The target is a DUF2188 domain-containing protein from Gammaproteobacteria.

Target sequence: MSIRSLAKNLPKDPDNAGWVLGWGVVQSSPWRFIDIYASKEAAEAEAEARGPGYRVDYGSHRLGSDDFMGELEQP

Starting antibody Fv, with heavy (HC) and light (LC) chains each numbered sequentially: VH: QVQLVQSGAEVKKPGASVKVSCKASGYEDTRYFDHWVRQAPGQGLEWMGYIPESIEFRKYNEKFKGKATMTSDTSASTAYMELSSLRSDDTAVYYCARTLSFNSPSMDYWGQGTTVTVSS VL: DIVMTQSPSTLSASVGDRVTITCKASQSIDGRLAWYQQKPGKAPKLLISDGSTLSSGVPSRFSGSGSGTEFTLTISSLQPDDFATYFCQQHYLWRSTFGQGTKLEIK

Predicted complex (target, then binder):
């Protein structure tokens, strides 16, 4: 279940106003941002539930959009 | 294929600001990332940050947070980098560079560089 | 930050020589390393991406190798146009750092 409405509670990206940091679930092919989570474990559970072709990536997400920039350095 | 042309040299006094432009020409059919790189006189290259095409995202080298501000105008095919509160040690050549691939963020194209000189 | 250390800092060589420049990363960078050539007063030029992939239009005498933390740039037969400064760049996790440079001089 997507919970993007809770994304505003994630840590703010200090470099990008309106962006939040977390564990994104992405579809690999075609590439698509699905949702963002506070923990790696929650994101992995979601990717597992969706099956092959979904993966977890740490990154930044712009609130109110489908934008996500992955491969950021984990805290 | 892609050419990056930067604005001309600038001479500034300490405390001023400067905005360097980088205009792209040529055809591009992939998403790209614009970087800024500086080179102080007689020194090596120092990455300042990047800005992706068509996304309001910025990644700064920590050293340049609060000093540099990167923006873009995709309708004009132009990237900008503004330096604030200039000091003499900001004297350098500033390059824009472009990465064409998410999978290999090496810098495929470079502007000619813009010399910024800060002196009293 | 990932520190990139190049060696040697200066290299003197003659036309026709085989030269090797080494770049060492302070941690593994998953092969995400590029090599650039820079001549005085000019912008850098990409030679090698991802450790070993030759950029378009770059002569085949240039090659890159390495993995983990150590990478090399090799020029198999030095030409007059190759006297320049060379930089490695890591771009692991989209955070770039450059080596300090290697100046290749004619002897």
């Amino acid at each position: 279940m997507s919970i993007r409405s809770l994304a505003k509670n994630l840590p703010k990206d200090p470099d990008n106003a309106g962006w939040v940091l977390g564990w994104g679930v992405v579809q690999s092919s075609p590439w698509r941002f699905i949702d963002i989570y506070a923990s790696k474990e929650a994101a992995e559970a979601e990717a597992e539930a969706r099956g092959p072709g979904y993966r977890v990536d740490y990154g930044s997400h712009r609130l109110g959009s489908d934008d996500f920039m992955g491969e950021l350095e984990q805290p | 294929q892609v050419q990056l042309v930067q604005s001309g040299a600038e001479v500034k006094k300490p405390g001023a600001s400067v905005k360097v432009s980088c205009k792209a020409s040529g055809y591009e059919d992939t998403r790209y990332f614009d970087h800024w790189v500086r080179q102080a006189p007689g020194q090596g290259l120092e990455w300042m940050g990047y800005i992706p095409e068509s996304i309001e995202f910025r990644k700064y080298n920590e050293k340049f947070k609060g000093k540099a501000t990167m923006t873009s105008d995709t309708s004009a095919s132009t990237a900008y980098m503004e330096l604030s509160s200039l000091r003499s040690d900001d004297t350098a050549v500033y390059y824009c560079a472009r990465t064409l691939s998410f999978n290999s963020p090496s810098m495929d194209y470079w502007g000619q560089g813009t010399t910024v000189t800060v002196s009293s | 930050d990932i520190v990139m250390t190049q060696s040697p800092s200066t290299l003197s060589a003659s036309v026709g020589d085989r030269v090797t420049i080494t770049c060492k990363a302070s941690q593994s960078i998953d092969g995400r390393l590029a090599w650039y050539q820079q001549k005085p007063g000019k912008a850098p030029k990409l030679l090698i991406s991802d450790g070993s992939t030759l950029s378009s239009g770059v002569p085949s005498r240039f090659s890159g190798s390495g993995s983990g933390t150590e990478f090399t740039l090799t020029i198999s037969s030095l030409q007059p146009d190759d006297f320049a400064t060379y930089f490695c760049q890591q771009h692991y996790l989209w955070r770039s750092t450059f080596g300090q440079g290697t100046k290749l001089e004619i002897k």

All structures and binding outcomes here are computed predictions, not experimental measurements.

## Variant 1

The predicted effect of HC Glu53→Pro/Arg58→Ile on binding is neutral, and the starting design is retained. Both positions lie in CDR-H2. Position 53 has no stable target contact before or after. Position 58 hydrogen-bonds to target Asn16 through its backbone, which isoleucine preserves. The backbone bond from HC Glu56 to target Trp19 is lost at no evident cost.

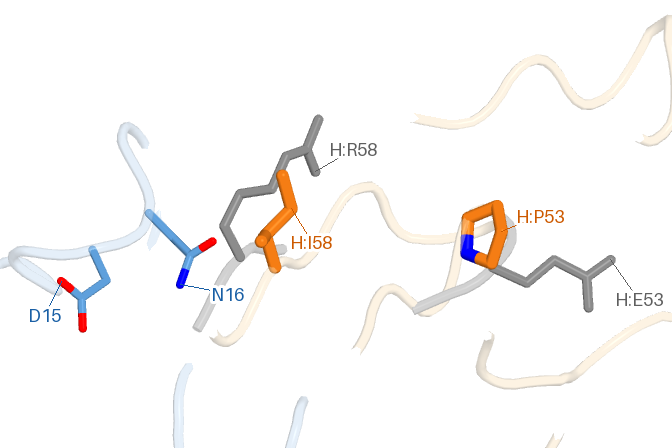
HC Glu53→Pro/Arg58→Ile with target Asp15 and Asn16, showing old side chains in gray, new ones in orange and target residues in blue. Dashes in these pictures mark polar contacts in a single prediction; only those that persist from model to model count as bonds in the text.

## Variant 2

For HC Phe102→Tyr/LC Asp30→Gly, the prediction is better binding, and both replacements are carried forward. In CDR-H3, Phe102 has no lasting contact, whereas tyrosine packs against target Trp31 and Met69, both good partners for an aromatic ring. HC Arg31 also gains a salt bridge to target Asp67, and HC Asn103 a hydrogen bond to the target Ser28 backbone. LC position 30, in CDR-L1, stays out of contact, so tyrosine is the likelier cause, although its effect is not isolated.

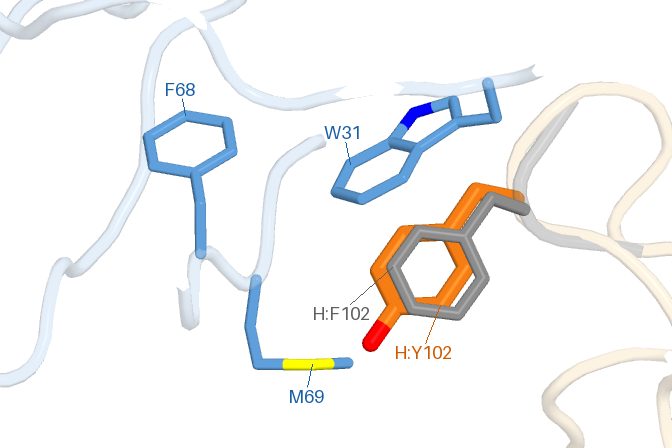
HC Phe102→Tyr with target Trp31, Phe68 and Met69, the old binder superposed on the new pose.

## Variant 3

Swapping in HC Ile55→Leu/Phe57→Tyr is expected to give a weaker binder, and the pair is dropped. In CDR-H2, Ile55 rests against target Trp19 and Asp67, and Phe57 against target Asn16, Trp19, Ser60 and Met69. The variant cannot be placed reliably on the target. This partly hydrophobic patch may accommodate altered branching or an added hydroxyl poorly.

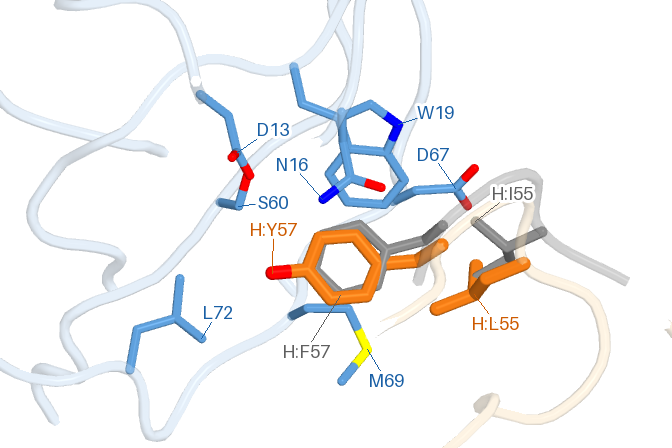
HC Ile55→Leu/Phe57→Tyr with target residues including Asn16, Trp19, Ser60, Asp67 and Met69.

## Variant 4

With HC Asn103→His/LC Arg32→Ser, predicted binding deteriorates, and neither is kept. Asn103, in CDR-H3, hydrogen-bonds to target Arg55 and the Ser28 backbone and packs against target Ser28 and Trp31. Arg32, in CDR-L1, grazes target Glu71. The variant's binding mode is uncertain, so disrupted hydrogen bonds or lost charge attraction are only possible explanations.

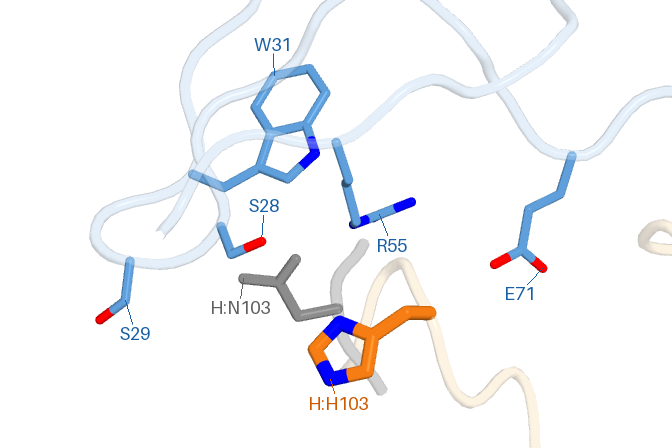
HC Asn103→His with target Ser28, Ser29, Trp31, Arg55 and Glu71.

## Variant 5

HC Tyr50→Asn/LC Trp94→Leu appears to compromise modelled binding severely and is discarded. Tyr50, in CDR-H2, contacts target Met69. Trp94, in CDR-L3, lies against target Glu71 and Leu72 and shares a backbone hydrogen bond with the former. No dependable pose emerges for the variant. Removing two aromatic rings plausibly costs packing, but their contributions cannot be separated.

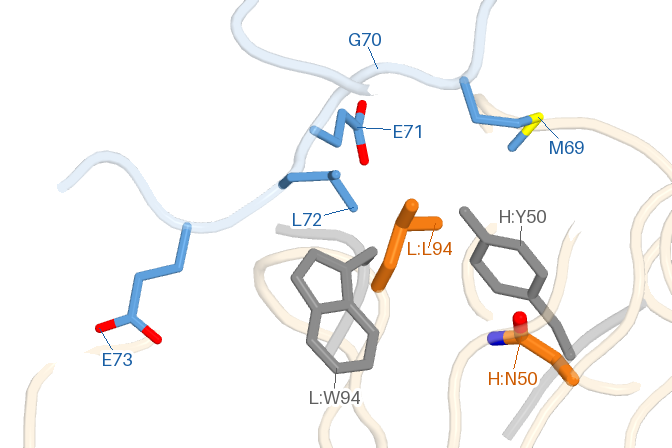
HC Tyr50→Asn/LC Trp94→Leu with the target segment from Met69 to Glu73.

## Variant 6

HC Pro52→Ala is predicted to outperform the best design so far and is adopted. This CDR-H2 proline packs against target Met69, a contact that alanine gives up. LC Trp94 now reaches that methionine, and HC Phe57 replaces HC Lys59 against target Leu72. The HC Arg31 salt bridge to target Asp67 and the HC Glu56 backbone bond to target Trp19 disappear. These exchanges do not clearly explain the gain, though removing the proline may let the loop settle differently.

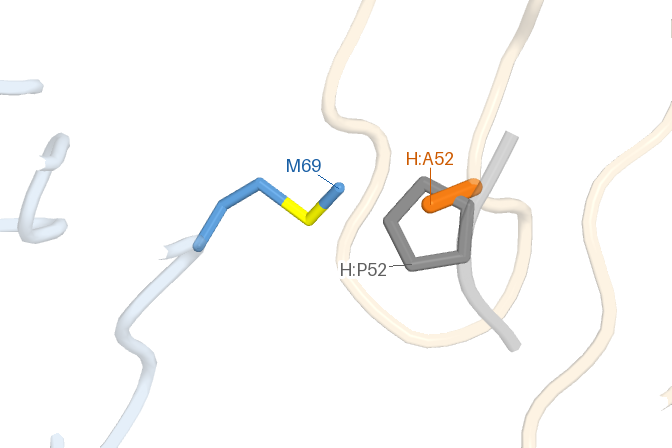
HC Pro52→Ala with target Met69.

## Variant 7

The computed effect of HC Glu53→Pro/LC Trp94→Gly on binding is favorable, and both are retained. LC position 94 trades packing against target Met69 for a backbone-to-backbone hydrogen bond with target Glu71. HC Ile55 and Tyr102 gain contact with that methionine, and the HC Tyr60 backbone bonds to target Asp15, which loses a salt bridge with HC Lys59. Pro53 has no stable contact and was part of a neutral pair in variant 1. Glycine is therefore the likelier contributor, perhaps by letting CDR-L3 approach the target backbone.

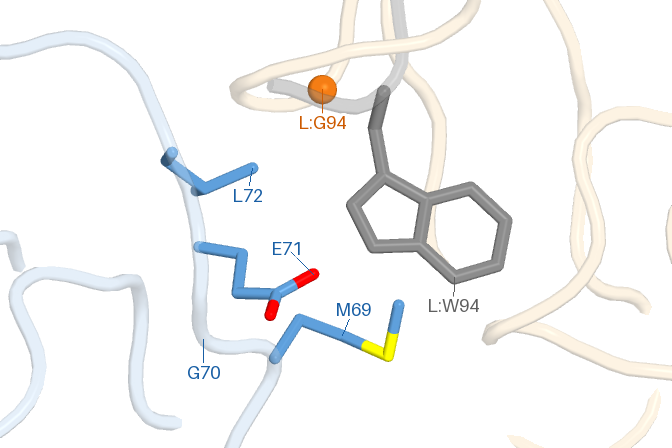
LC Trp94→Gly with target Met69, Gly70, Glu71 and Leu72.

## Variant 8

For HC Glu28→Thr/Arg58→Ile, the prediction is worse binding, so the best design so far stands. Position 28, in CDR-H1, remains out of contact, and position 58 keeps its backbone bond to target Asn16. Elsewhere, HC Tyr60 disengages from target Asp15, and LC Asp1 approaches the similarly negative target Glu73. These indirect changes may outweigh new packing of HC Tyr50 and Tyr102 against target Met69 and Trp31, respectively.

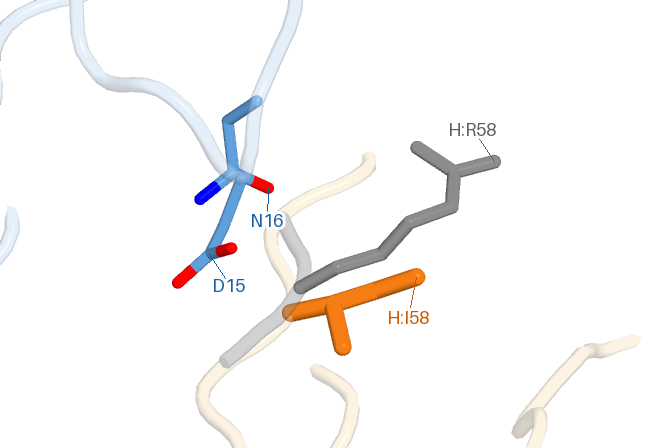
HC Arg58→Ile with target Asp15 and Asn16.

## Variant 9

Introducing HC Phe33→Leu is expected to give a stronger binder, and it is carried forward. The CDR-H1 phenylalanine packs against target Met69, which leucine only brushes. HC Arg31 gains contact with target Trp31 and HC Phe57 with target Leu72, while HC Ile55 leaves target Met69 and HC Tyr60 leaves target Asp15. A smaller hydrophobic residue may relieve crowding, but the contacts alone do not account for the improvement.

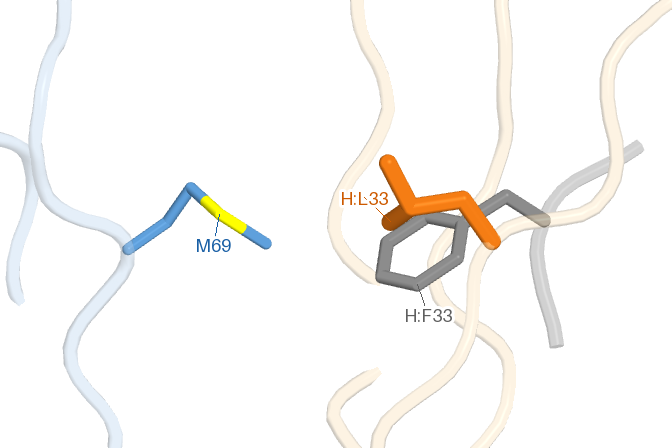
HC Phe33→Leu with target Met69.

## Variant 10

With HC Tyr50→Leu, predicted binding deteriorates, and tyrosine stays. Its ring lightly touches target Met69 and Leu72, whereas leucine holds neither. CDR-L3 contacts also shift: LC Tyr92 meets target Leu72 and Glu73, and LC Leu93 gives up packing and a backbone bond with target Glu73 for contact with target Met69. The ring's reach and flat shape may support the interface more than its light contacts suggest.

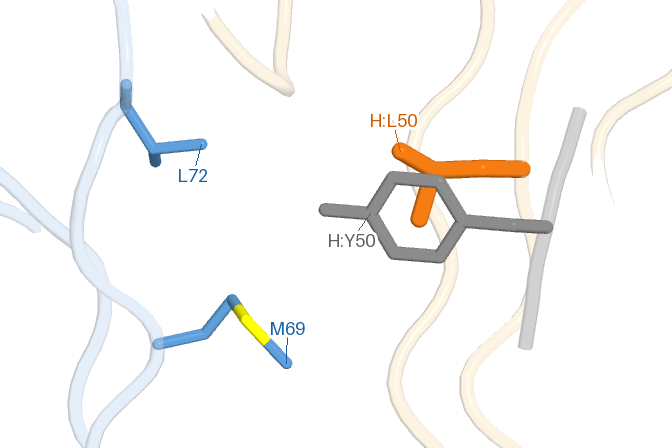
HC Tyr50→Leu with target Met69 and Leu72.

## Variant 11

HC Arg31→Lys/Arg58→Ile/Asn103→Arg appears to boost modelled binding, and all three are adopted. Position 31, in CDR-H1, releases target Trp31, while position 103 moves from target Glu71 onto that tryptophan, whose ring suits a long cationic side chain. Ile58 preserves the backbone bond to target Asn16. HC Tyr50 and Ile55 close onto target Met69, and the Ile55 backbone bonds to target Arg62, although LC Leu93 lets go of target Glu73. No single replacement can be credited.

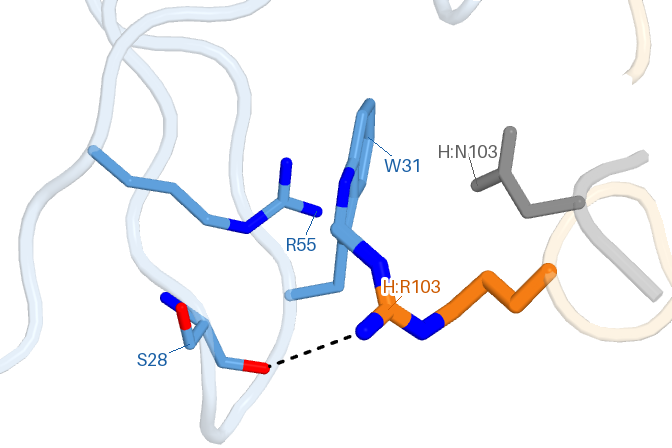
HC Asn103→Arg with target Ser28, Trp31 and Arg55, the old binder superposed on the new pose.

## Variant 12

HC Glu56→Pro/Ile58→Lys/Pro105→Leu is predicted to fall far behind the best design so far and is not kept. In CDR-H2, Glu56 skims target Asn16 and Trp19, and proline only the latter. Lys58 retains the backbone bond to target Asn16, and position 105, in CDR-H3, stays out of contact. However, HC Tyr50 and Ile55 both lose their packing against target Met69. Adding one proline and removing another may reshape the loops that present the contacting residues.

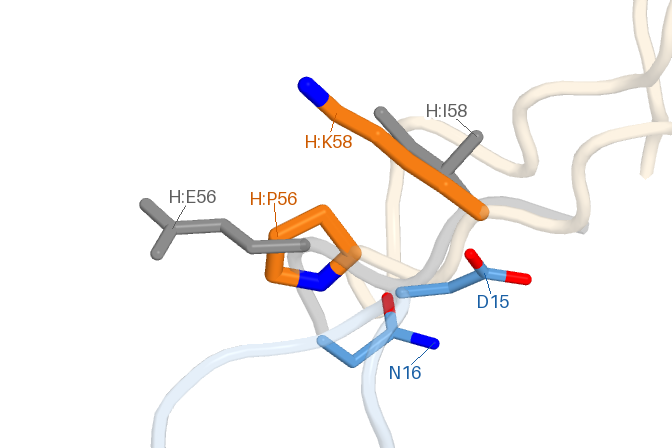
HC Glu56→Pro/Ile58→Lys with target Asp15 and Asn16.

## Variant 13

The predicted effect of HC Tyr50→Phe/HC Arg103→Lys/LC Leu93→Phe is strongly detrimental, and the set is rejected. In CDR-L3, Leu93 lies along target Met69, Gly70 and Glu71, bonding to the last through its backbone. The bulkier phenylalanine keeps only the methionine contact. HC Phe50 merely grazes target Met69, and HC Ile55 loses both that contact and its bond to target Arg62. Lys103 still meets target Trp31 but brings positive charge near target Arg55. Poorer packing and repulsion may both contribute.

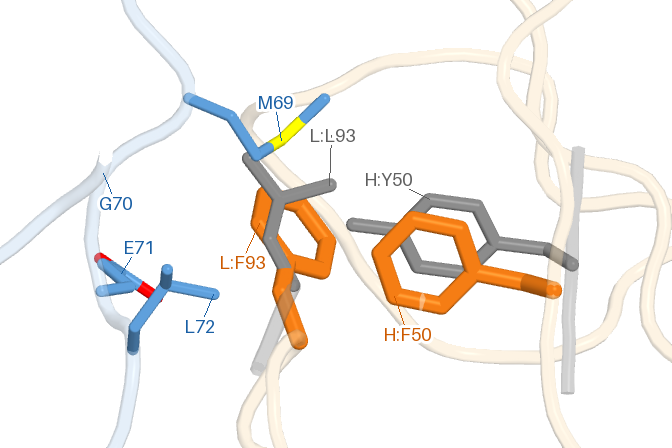
HC Tyr50→Phe/LC Leu93→Phe with target Met69, Gly70, Glu71 and Leu72.

## Variant 14

For HC Tyr50→Asn/HC Ile58→Ser/LC Gly94→Ser, the prediction is worse binding, and none is retained. Ser94 adds hydrogen bonds to the backbone of target Gly70 and Glu71, Ser58 keeps the bond to target Asn16, and several like-charge pairs separate. Asn50, however, loses contact with target Met69. That loss may outweigh the polar gains, consistent with the other variants lacking Tyr50.

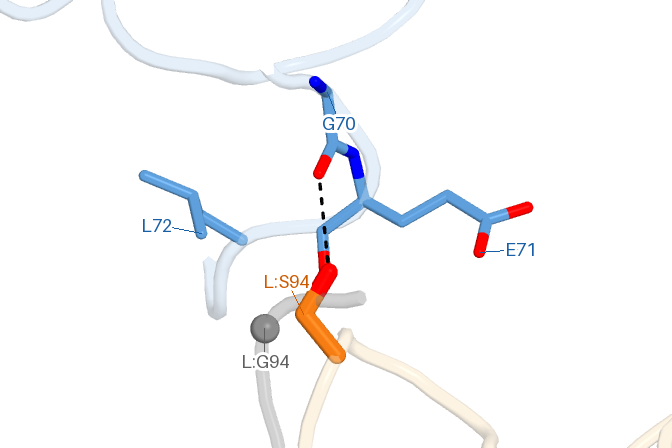
LC Gly94→Ser with target Gly70, Glu71 and Leu72.

## Variant 15

Swapping in HC Leu33→Ile/Glu56→Tyr/Phe57→Val is expected to give a much weaker binder, and the set is dropped. Leu33 makes only marginal contact with target Met69, as does Glu56 with target Asn16 and Trp19. Phe57 packs against all three and target Ser60. The variant has no reliable pose, but exchanging that ring for a short, branched side chain is a plausible cause.

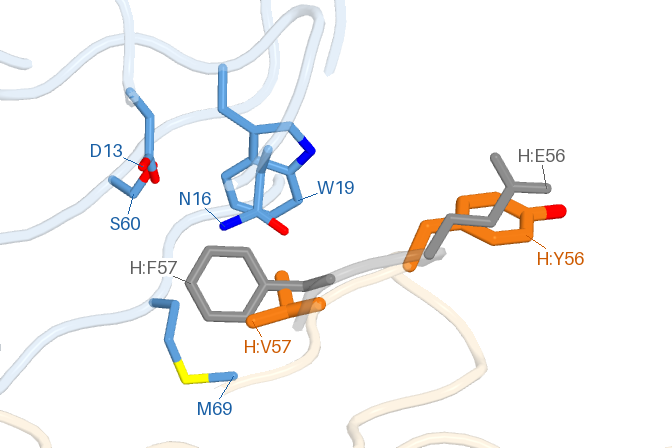
HC Glu56→Tyr/Phe57→Val with target Asp13, Asn16, Trp19, Ser60 and Met69.

## Variant 16

With HC Phe57→Leu, predicted binding deteriorates sharply, and phenylalanine stays. Leucine still contacts target Asn16, Trp19 and Met69 but no longer reaches target Ser60. HC Tyr50 and Ile55 lose their packing against target Met69, and Ile55 its bond to target Arg62. A new salt bridge from HC Glu56 to that arginine and added LC Leu93 contacts do not compensate. This single replacement suggests that the ring organizes neighboring contacts in a way that hydrophobicity alone cannot.

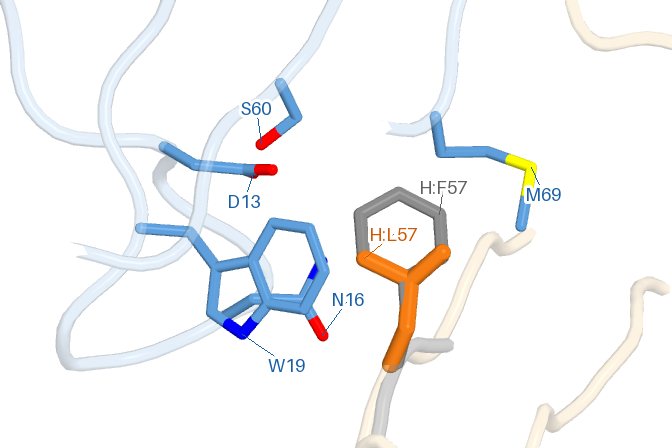
HC Phe57→Leu with target Asp13, Asn16, Trp19, Ser60 and Met69.

## Final design and target preferences

The best design overall is variant 11, which has a confidently modelled interface and is predicted to bind far better than the start. It carries HC Arg31→Lys/Phe33→Leu/Pro52→Ala/Glu53→Pro/Arg58→Ile/Phe102→Tyr/Asn103→Arg and LC Asp30→Gly/Trp94→Gly.

Final sequence: VH: QVQLVQSGAEVKKPGASVKVSCKASGYEDTKYLDHWVRQAPGQGLEWMGYIAPSIEFIKYNEKFKGKATMTSDTSASTAYMELSSLRSDDTAVYYCARTLSYRSPSMDYWGQGTTVTVSS VL: DIVMTQSPSTLSASVGDRVTITCKASQSIGGRLAWYQQKPGKAPKLLISDGSTLSSGVPSRFSGSGSGTEFTLTISSLQPDDFATYFCQQHYLGRSTFGQGTKLEIK

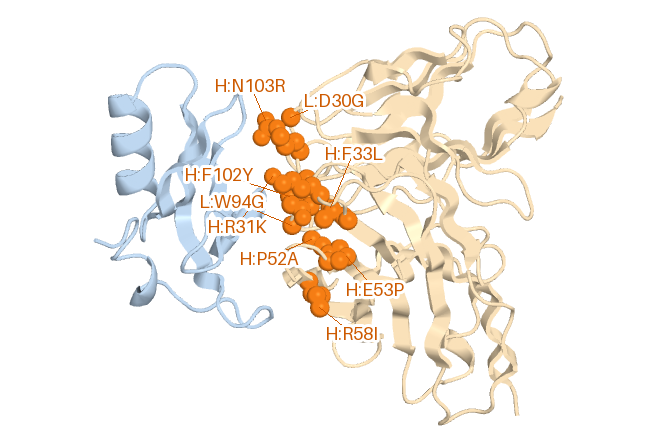
The final complex, with the target in pale blue, the binder in pale orange and side chains that differ from the start as orange spheres.

The predictions favor a hydrophobic enclosure of target Met69 by HC Tyr50, Ile55, Phe57 and Tyr102 and LC Leu93, with Ile55 and Phe57 also covering target Trp19. Phenylalanine at HC 57 and tyrosine at HC 50 are especially well supported, since every variant altering either fares worse, including leucine alone at each. More bulk is not always preferred: the smaller HC Leu33 and Ala52 each improve predicted binding, and LC Gly94 does so within a pair.

Around this core, the favored design places HC Arg103 against target Trp31 and pairs HC Lys65 and LC Arg32 with target Asp15 and Glu71, respectively. HC position 58 keeps its backbone bond to target Asn16 with every side chain tried. Combined replacements suggest caution with proline at HC 56, lysine at HC 103, leucine at HC 105 and phenylalanine at LC 93. Above all, the predictions disfavor giving up the aromatic packing of HC Tyr50 and Phe57, even when hydrogen bonds or salt bridges appear elsewhere.